The target is a FLYWCH-type domain-containing protein from Elysia.

Target sequence: MELFVTERGNKGLRFNNYTYRLIEVNKKSKRFRCTKKDCPASLLTDCDEQNIVKIGKPHNHEAPSTHAKEMQTARASIKRKAEDSLNERPSKLVCSVVSSFSTITSRDLDNLTRQVRQYRLKSRPKLPKTREEVLSVLRDYDSDFIMEIDESLQICLITTVENLNFLSSSTHILADGTFQFCPRYFYQLYTFHGTRNGHFIPCVFALLPNKKEATYTRALQMPRHV

Starting binder: GNFYRSMFDFLNENVDDVRDLFAFILIKLSQVMSETGDEEILDELQEIYLDLWEVADMEDELSKEELKEKYQEVFEKFMEVANR

The two are predicted to dock like this:
């Protein structure tokens, strides 16, 4: 027998996986009734709520199974955690929630992981509009992303430390800025490619404000000095 | 157009790190969004952005090759919208 406080602030009791609410206080006893609507089940305790003195009518429904209780607890926990953190991998989040549970199957794990993704889709911010917002989203995705800025020329490089190291160790660097932009665009994308086994691999994303020679010259120098 | 496809195909064939595929698609989505005033296109770009995140959320469930296929699917949706 376990005592608790209901959502409305009333005294509640759990017994045999059923829940009861306090409905009557008598001189020698307290009466509790099942919290399920239209269930006639009740019980009496002593005034100290230490012992059940009488069990009334039976329940008209089954108690939740251990599995159903575990799943209900898991869903509530993952909903809250999925809304609080958008960058934790869903399968890792689910495993941490259910690590102490005994009835969760691999199918249940897959279903809960899918539910984390569904909760997050409702909570994801809008598509980023600025380079700062793009970096913020990238860092939410993976904290290894960094941004190097030349404020005087308004050049922004987006990359990782690993990609910079790869690029710095490459024998040949190809810079590709073949994107055509009209003057009203806010960004021009330029990629620096390293070499591996005779192939060119993009390593650094450069957001350029214009097509001026000084801007391109500076952008090509920035990866080598990081 | 076809130029975006060339760059993505090169990345997808040569990248060891799927994080570069996520970053490329995100940057291109943001760029096209800033260039268009068409609200129907903006709504579709937002849906593709959510699809991008759905793939990212599967990274600990899928192999690298499966992830590359999923990112390819997101990129194909982007190209269809970007070529309108």
């Amino acid at each position: 027998m376990e005592l608790f406080v209901t959502e409305r602030g009333n005294k509640g009791l759990r017994f045999n996986n059923y829940t009861y609410r306090l409905i009557e206080v008598n001189k020698k006893s307290k009466r509790f009734r099942c919290t399920k609507k239209d269930c006639p089940a009740s019980l009496l305790t002593d005034c100290d709520e230490q012992n059940i003195v009488k069990i009334g009518k039976p329940h008209n429904h089954e108690a939740p199974s251990t599995h159903a209780k575990e799943m209900q607890t898991a869903r509530a926990s993952i909903k809250r955690k999925a809304e609080d953190s958008l960058n934790e991998r869903p399968s890792k989040l689910v495993c941490s929630v259910v690590s102490s549970f005994s009835t969760i199957t691999s199918r249940d794990l897959d279903n809960l992981t899918r539910q984390v993704r569904q909760y997050r889709l409702k909570s994801r911010p809008k598509l980023p509009k600025t380079r700062e917002e793009v970096l913020s989203v990238l860092r939410d995705y993976d904290s290894d992303f960094i941004m190097e800025i030349d404020e005087s020329l308004q050049i922004c490089l987006i990359t990782t430390v690993e990609n910079l190291n790869f690029l710095s160790s490459s024998t040949h660097i190809l810079a590709d800025g073949t994107f055509q932009f009209c003057p009203r665009y806010f960004y021009q994308l330029y990629t620096f490619h390293g070499t591996r086994n005779g192939h060119f691999i993009p390593c650094v994303f450069a957001l350029l404000p214009n097509k001026k020679e000084a801007t391109y010259t500076r952008a090509l120098q920035m990866p080598r000095h990081v | 157009g076809n130029f975006y496809r060339s760059m993505f195909d090169f990345l997808n064939e040569n990248v060891d790190d799927v994080r570069d595929l996520f970053a490329f698609i995100l940057i291109k989505l943001s760029q096209v969004m800033s260039e268009t005033g068409d609200e129907e296109i903006l709504d579709e770009l937002q849906e593709i952005y959510l699809d991008l995140w759905e793939v990212a959320d599967m990274e600990d469930e899928l192999s690298k090759e499966e992830l590359k296929e999923k990112y390819q699917e997101v990129f194909e949706k982007f190209m269809e919208v970007a070529n309108r």

All structures here, and all gains, losses and ties, are computed estimates rather than measurements.

The first mutant is E35→S, and predicted binding is much weaker. E35, on the binder's second helix, rests against target Y185. Serine may be too short to keep that contact, but the mutant has no reliable modelled placement in which to check.

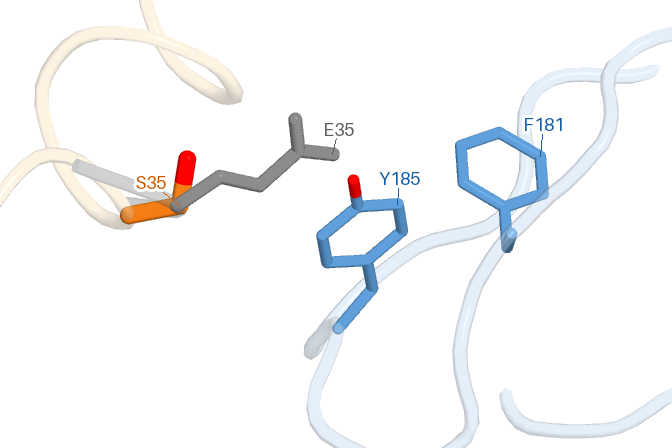
E35→S overlaid on the parent pose near target F181 and Y185, with the old side chain gray, the new one orange and target residues blue. Throughout, dashed lines are the polar contacts of just the one model drawn; a bond that most other predictions lack is treated as absent in the text.

With R19→L/D57→E, predicted affinity decreases sharply. In the parent sequence, R19 on helix 2 forms salt bridges with target D142 and D144, while D57 on helix 3 pairs with target R120 and R124. The mutant cannot be placed with confidence. Leucine removes a charge whereas glutamate keeps one, making R19→L the likelier cause.

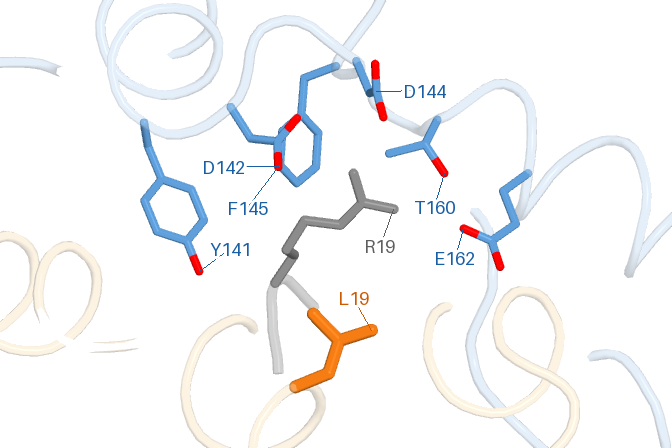
R19→L overlaid on the parent pose, beside target Y141, D142, D144 and F145.

D16→A/L26→V/A56→W comes out far behind in the prediction, with no dependable bound structure. Alanine cannot keep the salt bridge from binder loop residue D16 to target R196. Valine may underfill L26's hydrophobic site among target P128, V134, V137 and L138, and tryptophan may crowd target Y141 where A56 fits.

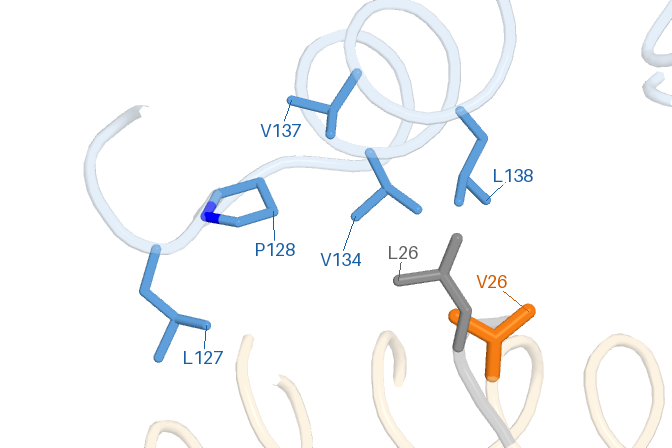
L26→V among target L127, P128, V134, V137 and L138.

F10→Q/L50→F is predicted to bind far worse, and its position on the target is uncertain. Glutamine replaces a helix 1 ring that lies against target H193 and F200. Phenylalanine adds bulk on helix 3, where L50 meets target L121 and R124. Either change could be responsible.

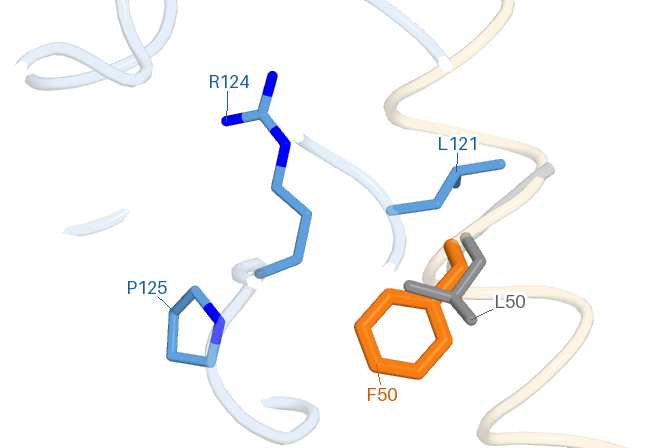
L50→F overlaid on the parent pose, near target L121, R124 and P125.

For D20→M, predicted binding is stronger. The helix 2 aspartate hydrogen-bonds to target N163, whereas methionine lies along the target strand at C203, V204 and F205. A flexible nonpolar chain probably suits this hydrophobic surface better than a carboxylate, which is costly to bury. Although binder F10 loses touch with target F200, this becomes the parent sequence.

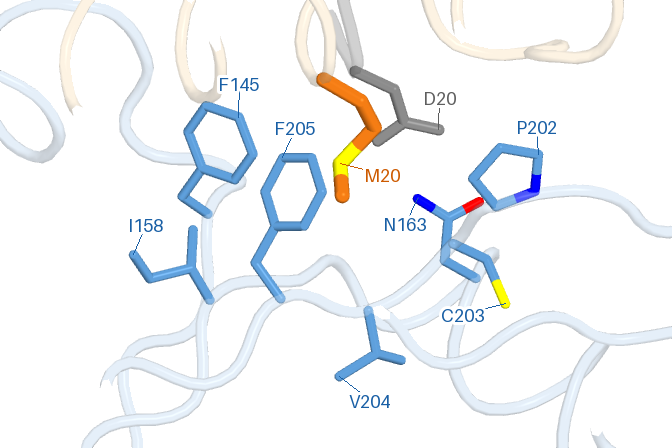
D20→M with target N163, C203, V204 and F205.

A23→L underperforms badly in silico. On helix 2, alanine touches target F205, and leucine reaches L138 and I158 as well. However, binder M20 loses target V204, and binder S30 loses a hydrogen bond to target Y187. The extra bulk may disturb how the helix sits, so added contacts need not mean a better fit.

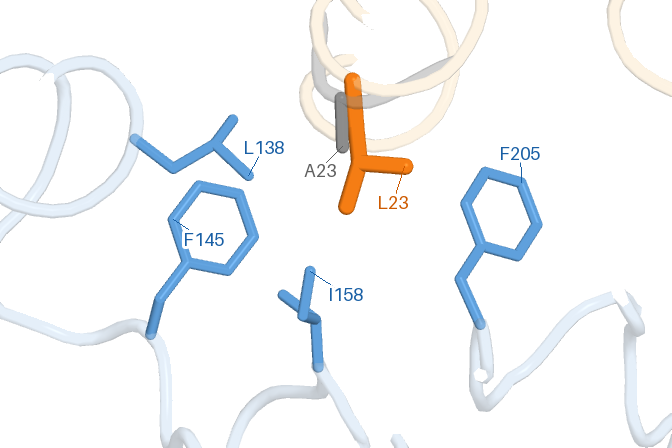
A23→L among target L138, F145, I158 and F205.

Predicted affinity decreases with I27→H/L29→D/E59→R, and the binder shifts. Position 27 trades target L207 for F181, while D29 puts a charge against target L127. E59 loses its salt bridge to target R89 and hydrogen bond to Y141. The new arginine bonds to the backbone of target N87 but sits near the like-charged R89. All three swaps are plausible chemical mismatches.

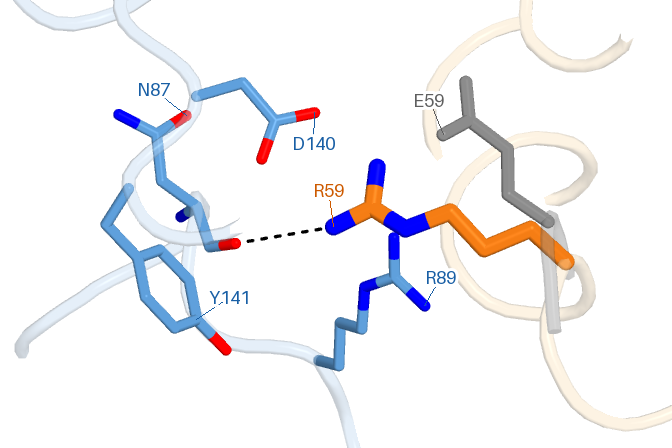
E59→R near target N87, R89, D140 and Y141.

M7→Q/S34→N comes out ahead in the prediction. On helix 1, glutamine replaces methionine's contact with target T178 by a hydrogen bond to the L189 backbone. On helix 2, serine only grazes target K129, while asparagine bonds to its backbone. Both amides seem well placed for main-chain partners, though their effects cannot be separated. Both join the parent sequence.

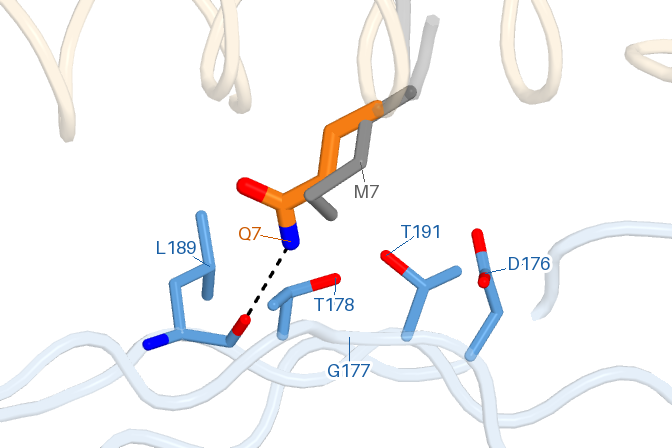
M7→Q near target G177, T178, L189 and T191.

With Q7→L/M20→Y/F24→Y, predicted binding is much weaker. L7 exchanges the backbone hydrogen bond for nonpolar contacts with target F179 and L189. Y20 keeps target F205 and bonds to N163 but leaves C203, and Y24 keeps target L189 but loses F205. Two tyrosines a turn apart may be too bulky or polar for this patch.

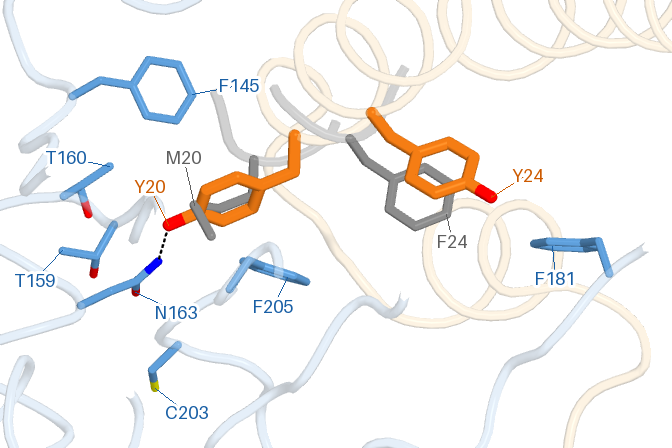
M20→Y and F24→Y with target F145, N163, F181, C203 and F205.

D57→E alone leaves predicted affinity about unchanged, and the parent sequence keeps D57. Glutamate preserves the contact with target R117 and the salt bridges to R120 and R124, so charge seems to matter more than length. That adds suspicion to the earlier R19→L, although the background has since changed.

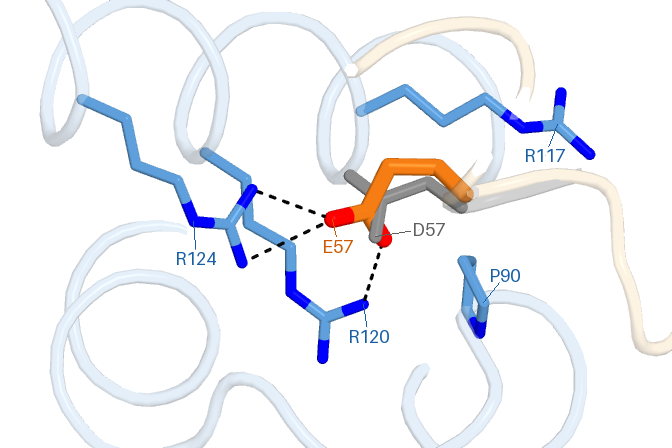
D57→E beside target P90, R117, R120 and R124.

N14→L/F22→V is predicted to bind much worse and yields no trustworthy complex. In the parent sequence, N14 on helix 1 touches target P202, and F22 on helix 2 lies against target L138 and Y141. Valine probably cannot cover what the ring does, but N14→L may also contribute.

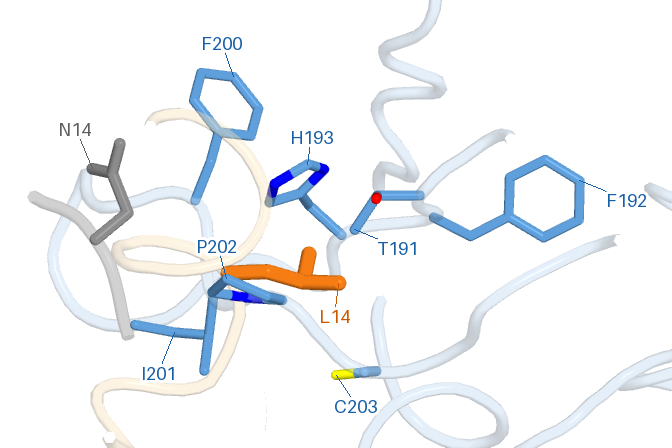
N14→L overlaid on the parent pose, near target H193, F200, I201 and P202.

S6→R/V15→I/S30→V outperforms the parent sequence in silico. V30 gives up serine's hydrogen bonds to the target backbone and nestles among target P128, K129, V134 and F186. In the binder's loop, I15 makes fuller contact with target P202, while position 6 has no steady partner before or after. Better nonpolar filling is a likely explanation, though no swap is isolated. All three are carried forward.

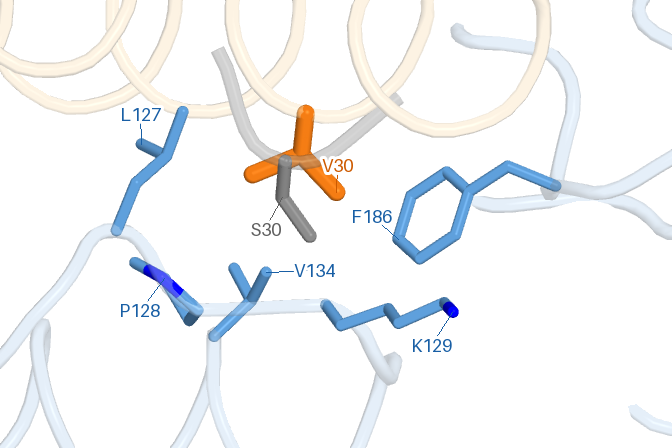
S30→V among target L127, P128, K129, V134 and F186.

For F3→E/D16→K, predicted affinity decreases. Helix 1 loses a ring against target F181 and gains a negative charge near target D176, while K16 forfeits the salt bridge to target R196. A new bridge from binder R6 to target D176 apparently does not compensate.

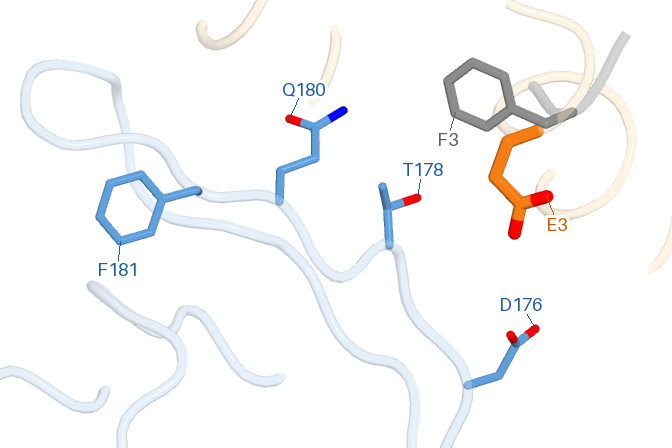
F3→E near target D176, T178, Q180 and F181.

F3→E/F24→R/E35→S comes out behind in the prediction. E3 touches target T178 instead of F181. R24 keeps target L189 and F205 and bonds to T191, but brings charge into a hydrophobic site. S35 only brushes target R184, where E35 makes a salt bridge and hydrogen-bonds to the R184 and Y185 backbone. As in the first mutant, serine seems a poor substitute.

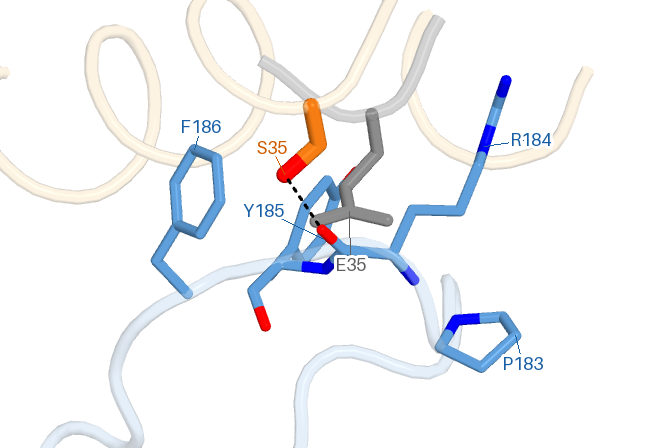
E35→S beside target P183, R184, Y185 and F186.

Y49→T/E61→R makes predicted binding far weaker, and the binder adopts a different pose. On helix 3, Y49 lies across target K126, L127 and P128, and E61 pairs with target R117. Neither replacement holds a steady contact, suggesting that the ring, the acid or both help position this helix.

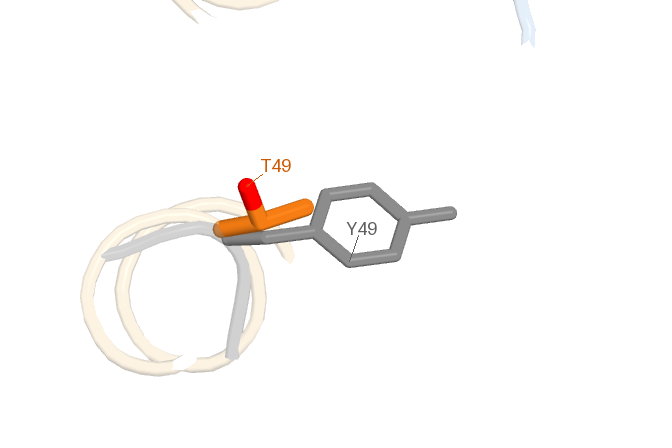
Y49→T with the old binder overlaid on the new pose and no target residue close enough to draw.

R19→K/D57→M/D60→Y underperforms by a wide margin in silico. K19 retains the salt bridges to target D142 and D144. M57 loses those to target R120 and R124, and Y60 loses the one to target R89. Stripping acids from this arginine-rich surface is the likelier cause, though lysine is not thereby cleared.

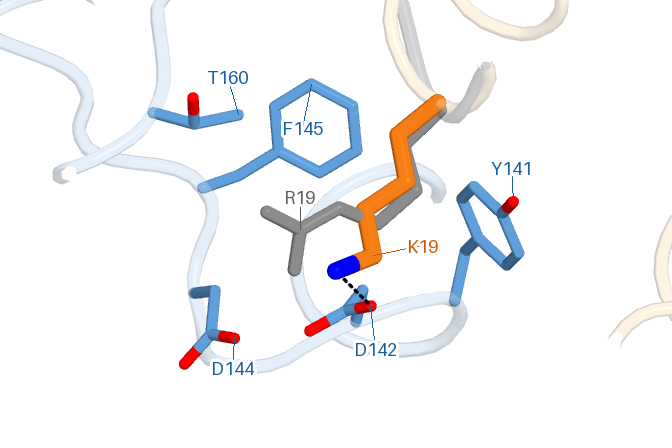
R19→K with target Y141, D142, D144 and F145.

With F3→L/E54→P, predicted affinity decreases steeply, and no reliable pose emerges. Leucine replaces the ring that meets target F181. Binder E54 only skims target R117 and L121, but it sits within helix 3, which proline could kink by breaking its backbone hydrogen bonding.

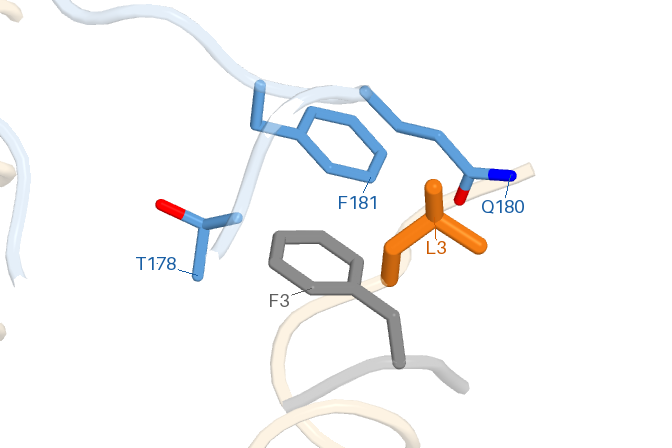
F3→L overlaid on the parent pose, near target T178, Q180 and F181.

The best design overall carries S6→R/M7→Q/V15→I/D20→M/S30→V/S34→N. It is predicted to bind far better than the start, with a confidently modelled interface.

Final binder: GNFYRRQFDFLNENIDDVRMLFAFILIKLVQVMNETGDEEILDELQEIYLDLWEVADMEDELSKEELKEKYQEVFEKFMEVANR

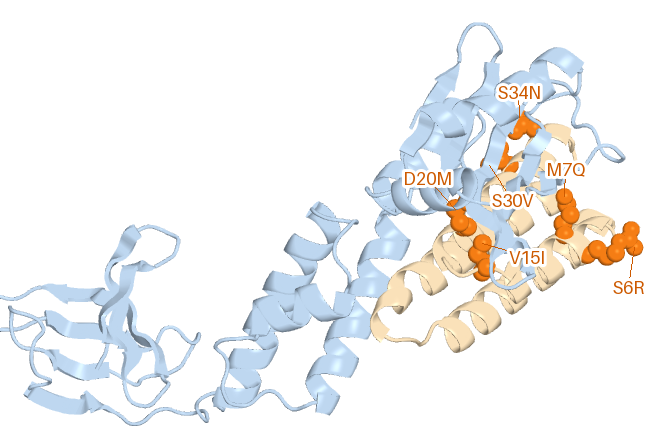
The final complex, with the target pale blue, the binder pale orange and side chains that differ from the start as orange spheres.

The predictions favor a binder whose second helix presents a closely fitted hydrophobic face. That means flexible M20 against target F145, V204 and F205, aromatic F22 and F24, a small A23, and aliphatic L26, I27 and V30. Around this core, binder F3, F10, I15 and Y49 cover target F181, H193, P202 and L127 respectively, while the amides Q7 and N34 reach the target backbone, at G177 and K129 in the final model.

They also favor complementary charges: binder R19 against target D142 and D144, and binder acids at 16, 35, 59, 60 and 61 against target arginines. Binder position 57 accepts either acid opposite target R120 and R124. Most of these preferences are inferred from combined swaps, with only positions 20, 23, 35 and 57 tested alone. On that evidence, avoid removing or reversing paired charges, enlarging A23, shrinking contacting aromatics, adding polar groups to the hydrophobic face, or placing proline within a helix.